Substitutions in a minibinder against an HPt domain-containing protein

The target was an HPt domain-containing protein from an unclassified Phycicoccus.

Target sequence: MPTDPDRAAAGGDGAKAPMDAVMAAFRDRARDTNLARVEVIEEALGHLQRGVLREEARLTARRAAHSLVGSAGTFGMREASELGRSLEAILDDATGAVGPQVRAGRGLEVVTRLRVALGGSGGSGGSDGSGAPNRPGGGSDSW

Starting binder sequence: SPSKAELIELLERVFLSQQRVLRRRRERAAARGGDPDSIERIDSGKENLTSLFLELVEEILNED

The predicted pose of the binder on its target:
């Protein structure tokens, strides 16, 4: 009797290991997709900085930023999602207060931070990752 | 090792579980007077999760 499932201190061990692997696959795919989105955004910002960003490319980059915000939010990457919101705003043509070269420069700085937050090859040091909190939203935020 | 069918079943289970979490988060945000941007971000996340699920299923089905 003492060796019963009551010792299920690891109550999800046997059944949850494959689920954890599947969840990791979702996270890894999302990260790779988001890193590809960052490349699209960075290219558009480079063109914006040189004053040659075409409207179609701007809209494509804005859509990439929008998708990144949603994806990062889904996986609890709050900082990445917030940085993506900043890029979305920078690519929006609604602001007129700051010239496009200054906006593009700010955007390229955000891209640098966003790559870190997405945890490119963050295996070095391991624990020095993106700086994102361990706990996904739902706690103290509406997100 | 799990079969292709077993992997797809596990993938679907995780996907549906996460979709339920996002739906409940959306309902709570709306009930607390959630702003349109917060709702749109959740909806974008649900769409992106669906795309990732379909891509992973396709990869499993297309493996030799």
């Amino acid at each position: 009797m003492p060796t019963d499932p009551d010792r299920a201190a690891a109550g999800g061990d046997g059944a949850k290991a494959p689920m954890d692997a599947v969840m990791a696959a979702f996270r890894d795919r999302a990260r790779d997709t988001n890193l590809a989105r960052v490349e699209v955004i960075e290219e558009a910002l480079g063109h914006l900085q040189r004053g040659v960003l075409r409207e179609e490319a701007r809209l494509t980059a804005r859509r990439a930023a929008h998708s990144l915000v949603g994806s990062a939010g889904t996986f609890g990457m709050r900082e990445a999602s917030e940085l993506g919101r900043s890029l979305e705003a920078i690519l929006d043509d609604a602001t007129g207060a700051v010239g496009p070269q200054v906006r593009a420069g700010r955007g390229l700085e955000v891209v640098t931070r966003l790559r870190v937050a997405l945890g490119g090859s963050g295996g070095s040091g391991g624990s020095d990752g993106s700086g994102a909190p361990n706990r996904p939203g739902g706690g103290s935020d509406s997100w | 090792s799990p079969s292709k069918a077993e992997l797809i079943e596990l993938l679907e289970r995780v996907f549906l579980s996460q979709q339920r979490v996002l739906r409940r988060r959306r309902e709570r945000a709306a009930a607390r007077g959630g702003d349109p941007d917060s709702i749109e971000r959740i909806d974008s996340g649900k769409e992106n999760l669906t795309s990732l699920f379909l891509e992973l299923v396709e990869e499993i089905l297309n493996e030799d």

All structures and binding outcomes described here were computed, and none was measured.

The first variant combined S38→D, L52→K and E55→Q. In the starting binder, which served as the template, S38 had no steady target contact, L52 packed against target F26, R29, A30 and F75, and E55 formed a salt bridge with target R29. The set was predicted to reduce affinity sharply, and no reliable complex emerged. A lysine in a largely nonpolar site and the loss of a charge pair were both plausible causes.

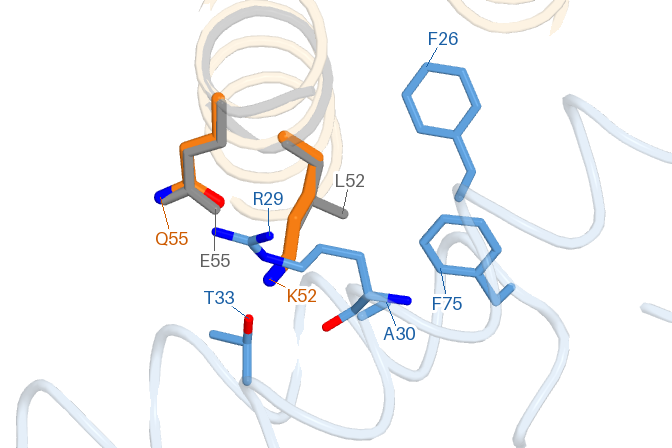
L52→K and E55→Q near target F26, R29, A30 and F75, with old side chains in gray, new ones in orange and target residues in blue. Here and below, any dashes link polar atoms that lie close in one sampled model; the text goes by what most predictions agree on, which may be fewer bonds.

Q18→F, R25→Y and L52→W were made together. Binder Q18 had grazed target M23 and T74, binder R25 had grazed target G73, S142 and W143, and L52 had lain against target F26 and its neighbors. The prediction, in short, was much worse binding. The binder could not be placed with confidence. Tryptophan may have been too large for the leucine site, although the other new rings could have contributed.

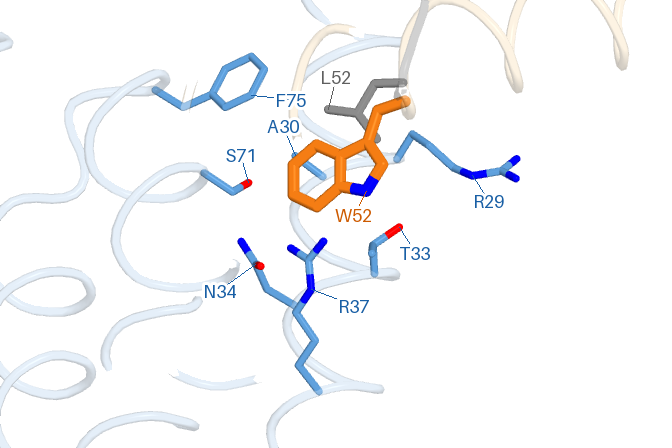
L52→W near target R29, A30, T33 and F75.

E55→G removed a binder side chain that had paired with target R29. Put simply, it made the modelled binder stick less tightly, and the pose became uncertain. Glycine cannot form the salt bridge and tends to destabilize helices, so either effect could have been responsible.

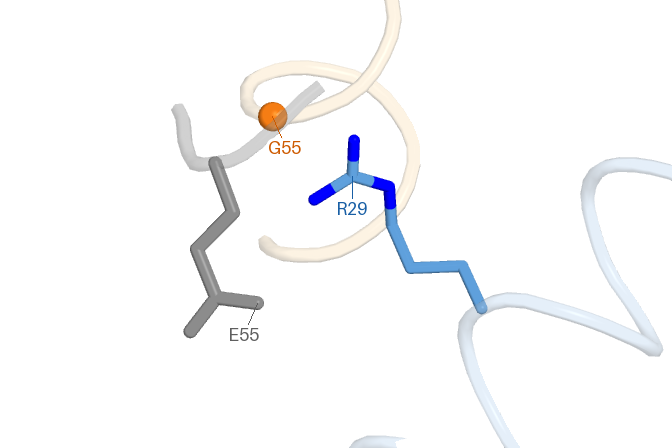
E55→G beside target R29.

S44→A altered a second-helix residue in marginal contact with target H66, S67 and G70. If this substitution were made, binding would be expected to stay about the same. The alanine still brushed target H66, and the serine hydroxyl apparently contributed little in this background. The template kept S44.

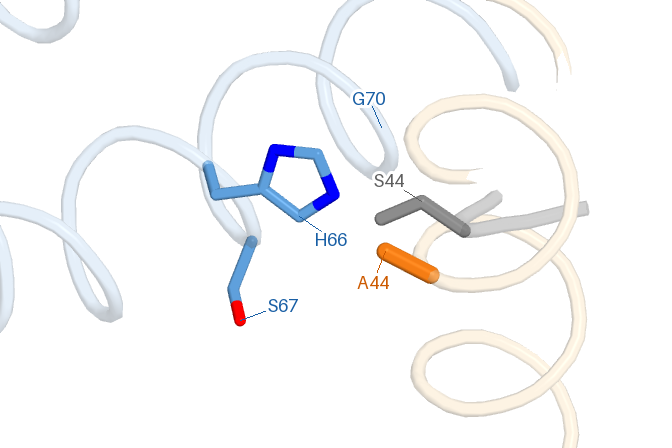
S44→A near target H66, S67 and G70.

Another variant carried R13→Y, F15→I and G45→F. Binder R13 had no persistent contact, F15 lightly touched target F26, and G45 lay just against target G70, S71 and T74. Compared with the template, it was predicted to lose much of its affinity. No dependable pose was found. A phenyl ring may not have fitted where glycine had approached the target, but this substitution was not tested alone.

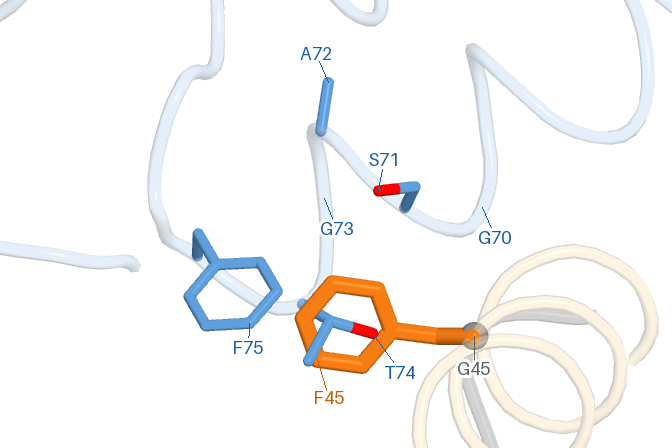
G45→F near target G70, S71 and T74.

L11→Q replaced a first-helix leucine that rested on target V22 and F26. The computed result was far weaker binding, with no well-defined complex. A polar amide was probably a poor partner for these two hydrophobic side chains.

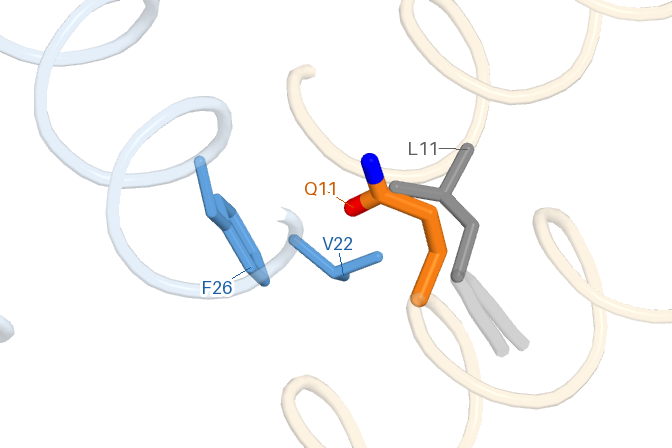
L11→Q beside target V22 and F26.

I42→F was paired with L52→H. Binder I42 made no lasting target contact, whereas L52 sat among target F26, R29, A30 and F75. In the model, the pair made the binder hold on far less tightly, and its placement was unreliable. Every variant that replaced L52 had fared badly, which suggested a preference for a medium-sized aliphatic residue, though each also carried other substitutions.

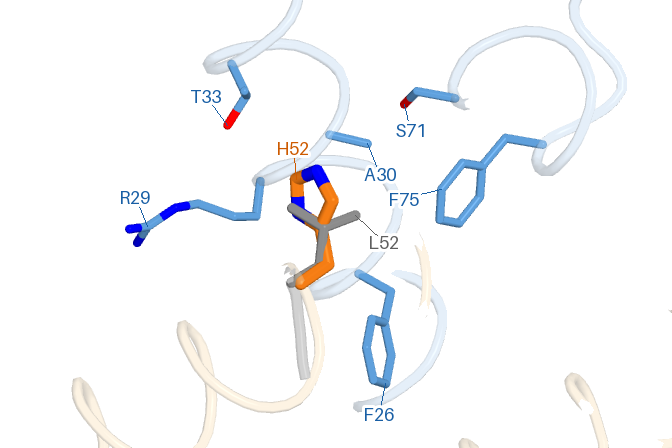
L52→H near target F26, R29, A30 and F75.

F15→Y, G45→D and E55→N were introduced together. Binder F15 had skimmed target F26, G45 had skimmed target G70, S71 and T74, and E55 had bridged to target R29. With these substitutions, binding would be expected to suffer severely. The model gave no trustworthy arrangement. Aspartate may have been crowded and poorly solvated at position 45, and the shorter, neutral asparagine could not keep the salt bridge.

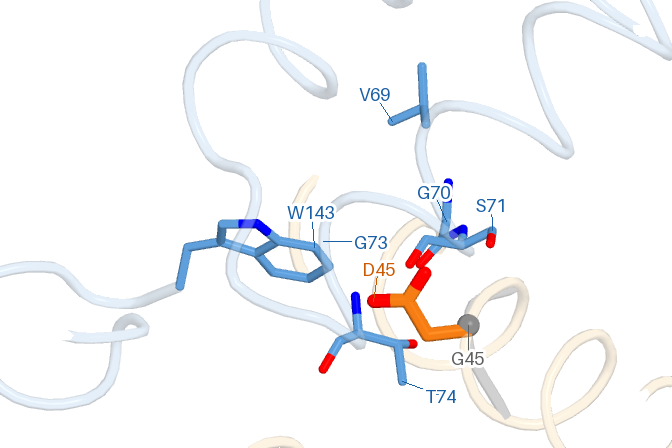
G45→D near target G70, S71 and T74.

L10→M changed a binder residue that packed against target P18 and M19. It was predicted to preserve affinity. Methionine kept both contacts and reached target V22, while binder V14 lost contact with target M19. The patch seemed to accept either hydrophobic side chain, and the template retained leucine.

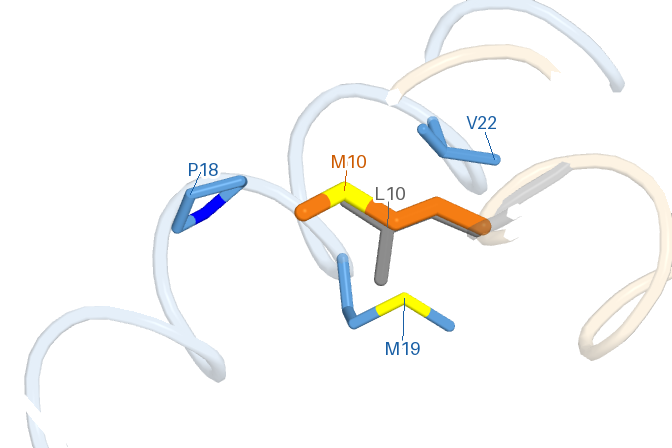
L10→M near target P18, M19 and V22.

V14→L, F53→M and E59→Y made up the next variant. Binder V14 had nestled among target M19, V22, M23 and F26, F53 had leaned on target F26, and E59 had formed a salt bridge with target R29. The short version was much poorer predicted binding, without a credible pose. Crowding at position 14 or loss of the charge pair might have explained it, but the substitutions could not be separated.

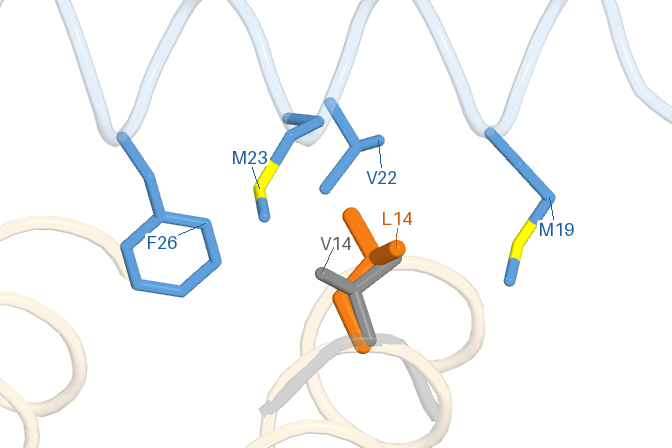
V14→L among target M19, V22, M23 and F26.

R41→D was combined with F53→R. Binder R41 had packed against target V69 and R85, placing two positive charges close together, and F53 had contacted target F26. Put simply, the pair made the modelled binder stick far more tightly. D41 kept the contact with target V69 and formed a salt bridge with target R85, despite lying near target E88, while R53 still packed on target F26. Turning repulsion into attraction was a plausible explanation, although neither substitution was tested alone. This variant became the template.

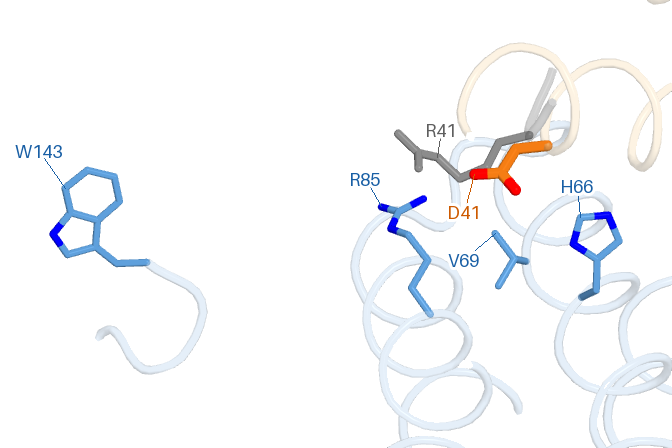
R41→D near target H66, V69 and R85.

L11→K placed a charge on the binder position that had contacted target V22 and F26. If it were made, predicted binding would be badly compromised. No convincing complex was obtained. Together with the glutamine result, this suggested that the site needed a nonpolar side chain.

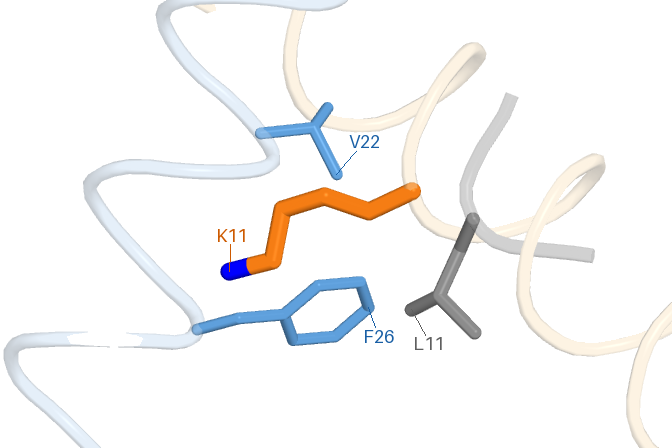
L11→K beside target V22 and F26.

G34→E altered a residue in the binder's loop that had no regular contact with the target. It was predicted to reduce affinity greatly, and the pose was left unresolved. Interface contacts did not explain this. Glycine may have allowed a backbone turn needed to position the helices.

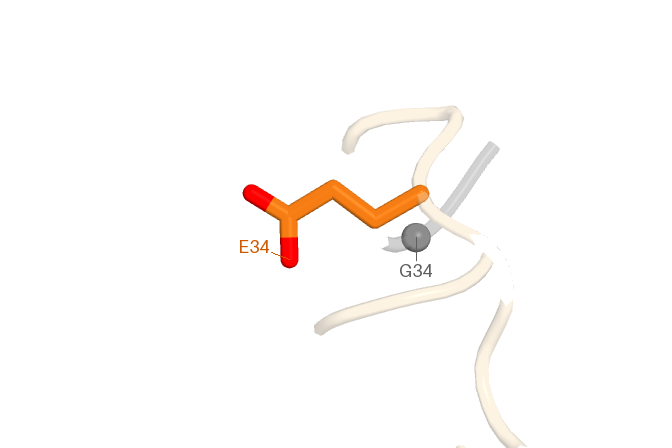
G34→E, with no target residue close enough to be drawn.

N48→D changed a binder residue that hydrogen-bonded to target R37 and packed against target S71. The computed outcome was worse binding. Yet D48 formed a salt bridge with target R37 and added a hydrogen bond to target S71 while still packing against it. These contacts did not account for the decline, though the cost of desolvating a carboxylate may have offset them. The template kept N48.

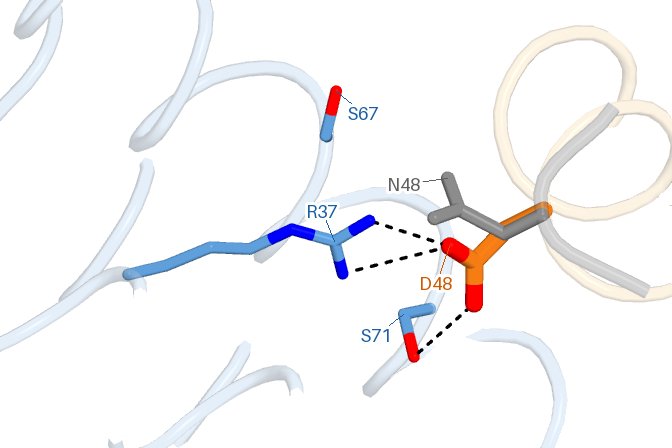
N48→D near target R37, S67 and S71.

Q18→I replaced a binder glutamine that, in this template, packed against target M23. It made the binder stick much less tightly in the prediction. With no reliable pose to inspect, the reason was unclear, and the substitution was not adopted here.

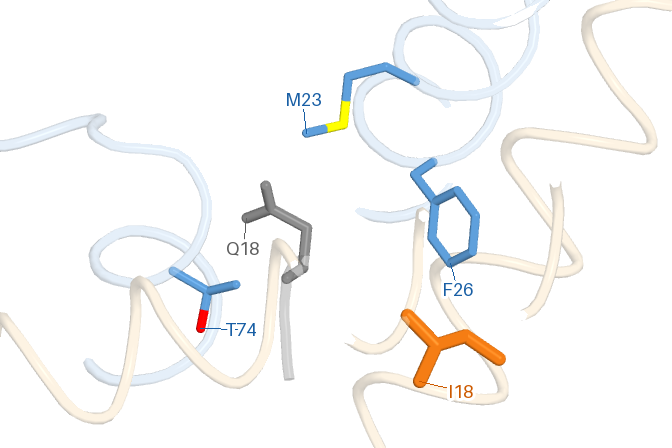
Q18→I near target M23, F26 and T74.

V21→T, D37→R and N48→D were then tried together. Binder V21 and D37 had no stable target contacts, and N48 had engaged target R37 and S71. With all three in place, binding would be expected to improve. T21 only brushed target S140, and D48 made the same contacts as when tried alone. The binder's new R37 formed a salt bridge with target E88 and packed against target R85 despite their like charges, and binder D41 was no longer close to target E88. Because N48→D alone had been unfavorable, the gain probably depended on its companions, perhaps through better charge matching around target E88. All three entered the template.

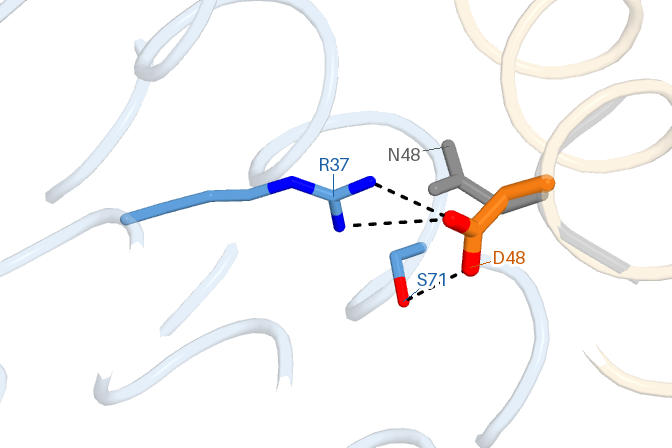
N48→D beside target R37 and S71.

Q18→I was applied to this updated template, in which the glutamine still lay against target M23. It was predicted to enhance affinity. I18 packed against target M23, F26 and F75, and binder R25 gained a hydrogen bond to the backbone of target T74. Isoleucine appeared to fill out the hydrophobic patch, but its opposite effect earlier indicated that the benefit depended on the accompanying residues at positions 21, 37 and 48. It was carried forward.

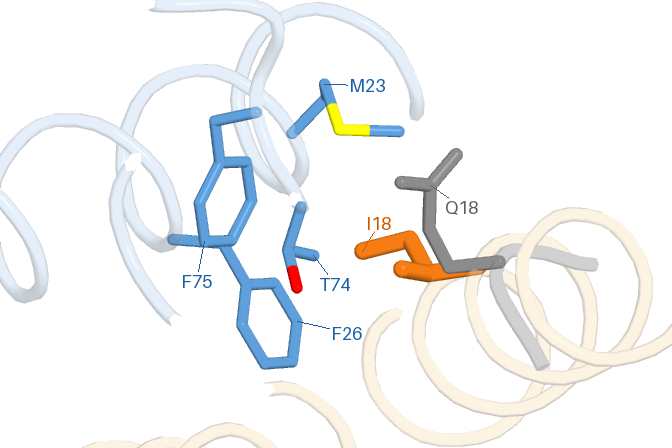
Q18→I near target M23, F26, T74 and F75.

E40→L and R53→Q changed binder residues that packed against target H66 and F26, respectively. In brief, predicted binding was far worse, and the binder had no settled position. Leucine may have suited the polar histidine poorly, or glutamine may have covered the phenyl ring less well than arginine or phenylalanine had.

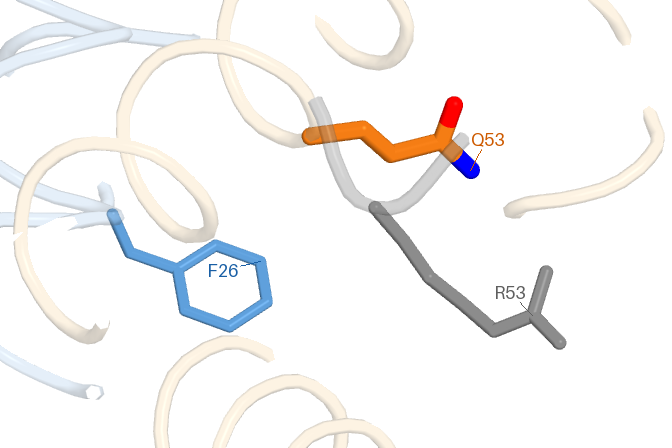
R53→Q beside target F26.

V14→I added a carbon to the binder side chain surrounded by target M19, V22, M23 and F26. Put simply, it loosened the binder's predicted grip. I14 kept those partners and binder L10 gained contact with target P18, but binder I18 lost its packing on target F26. The extra bulk may have disturbed a close fit, consistent with the earlier variant containing leucine here. The template kept valine.

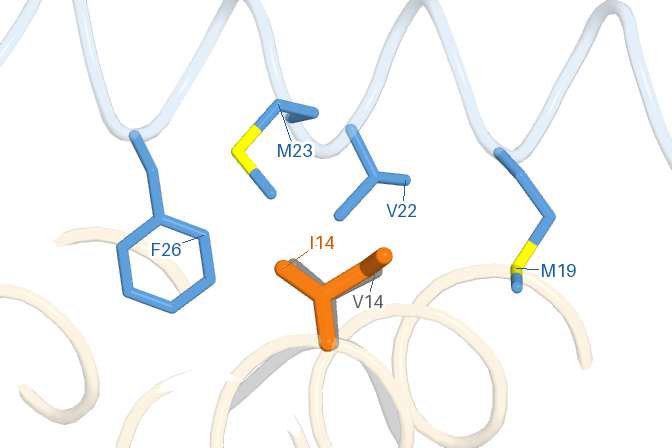
V14→I among target M19, V22, M23 and F26.

The best design overall carried Q18→I, V21→T, D37→R, R41→D, N48→D and F53→R. It had a confidently modelled interface and was predicted to bind far better than the starting binder.

Final binder sequence: SPSKAELIELLERVFLSIQRTLRRRRERAAARGGDPRSIEDIDSGKEDLTSLRLELVEEILNED

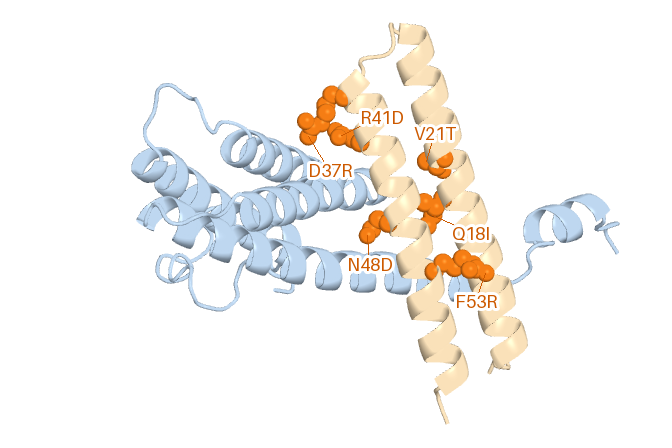
The whole final complex, with the target in pale blue, the binder in pale orange and side chains that differ from the start as orange spheres.

Overall, the predictions favored hydrophobic cover for the target surface around F26, including M19, V22, M23 and F75. Binder L11, V14, I18, L49, L52 and L56 supplied it, with R53 also lying against the target F26 ring. Position 11 needed a nonpolar residue, position 14 did best with compact valine, and position 10 accepted leucine or methionine.

Around this patch, the predictions favored complementary charges: binder E55 and E59 for target R29, binder D41 for target R85, and binder R37 for target E88, although the last two were introduced only in combinations. Binder D48, which paired with target R37, and I18 belonged to better designs only in the right background. The models argued against polar or charged residues at position 11, larger ones at 14, and replacing E55 or the loop glycine G34. Less directly, they also disfavored replacing L52 or putting a bulky or charged side chain at G45.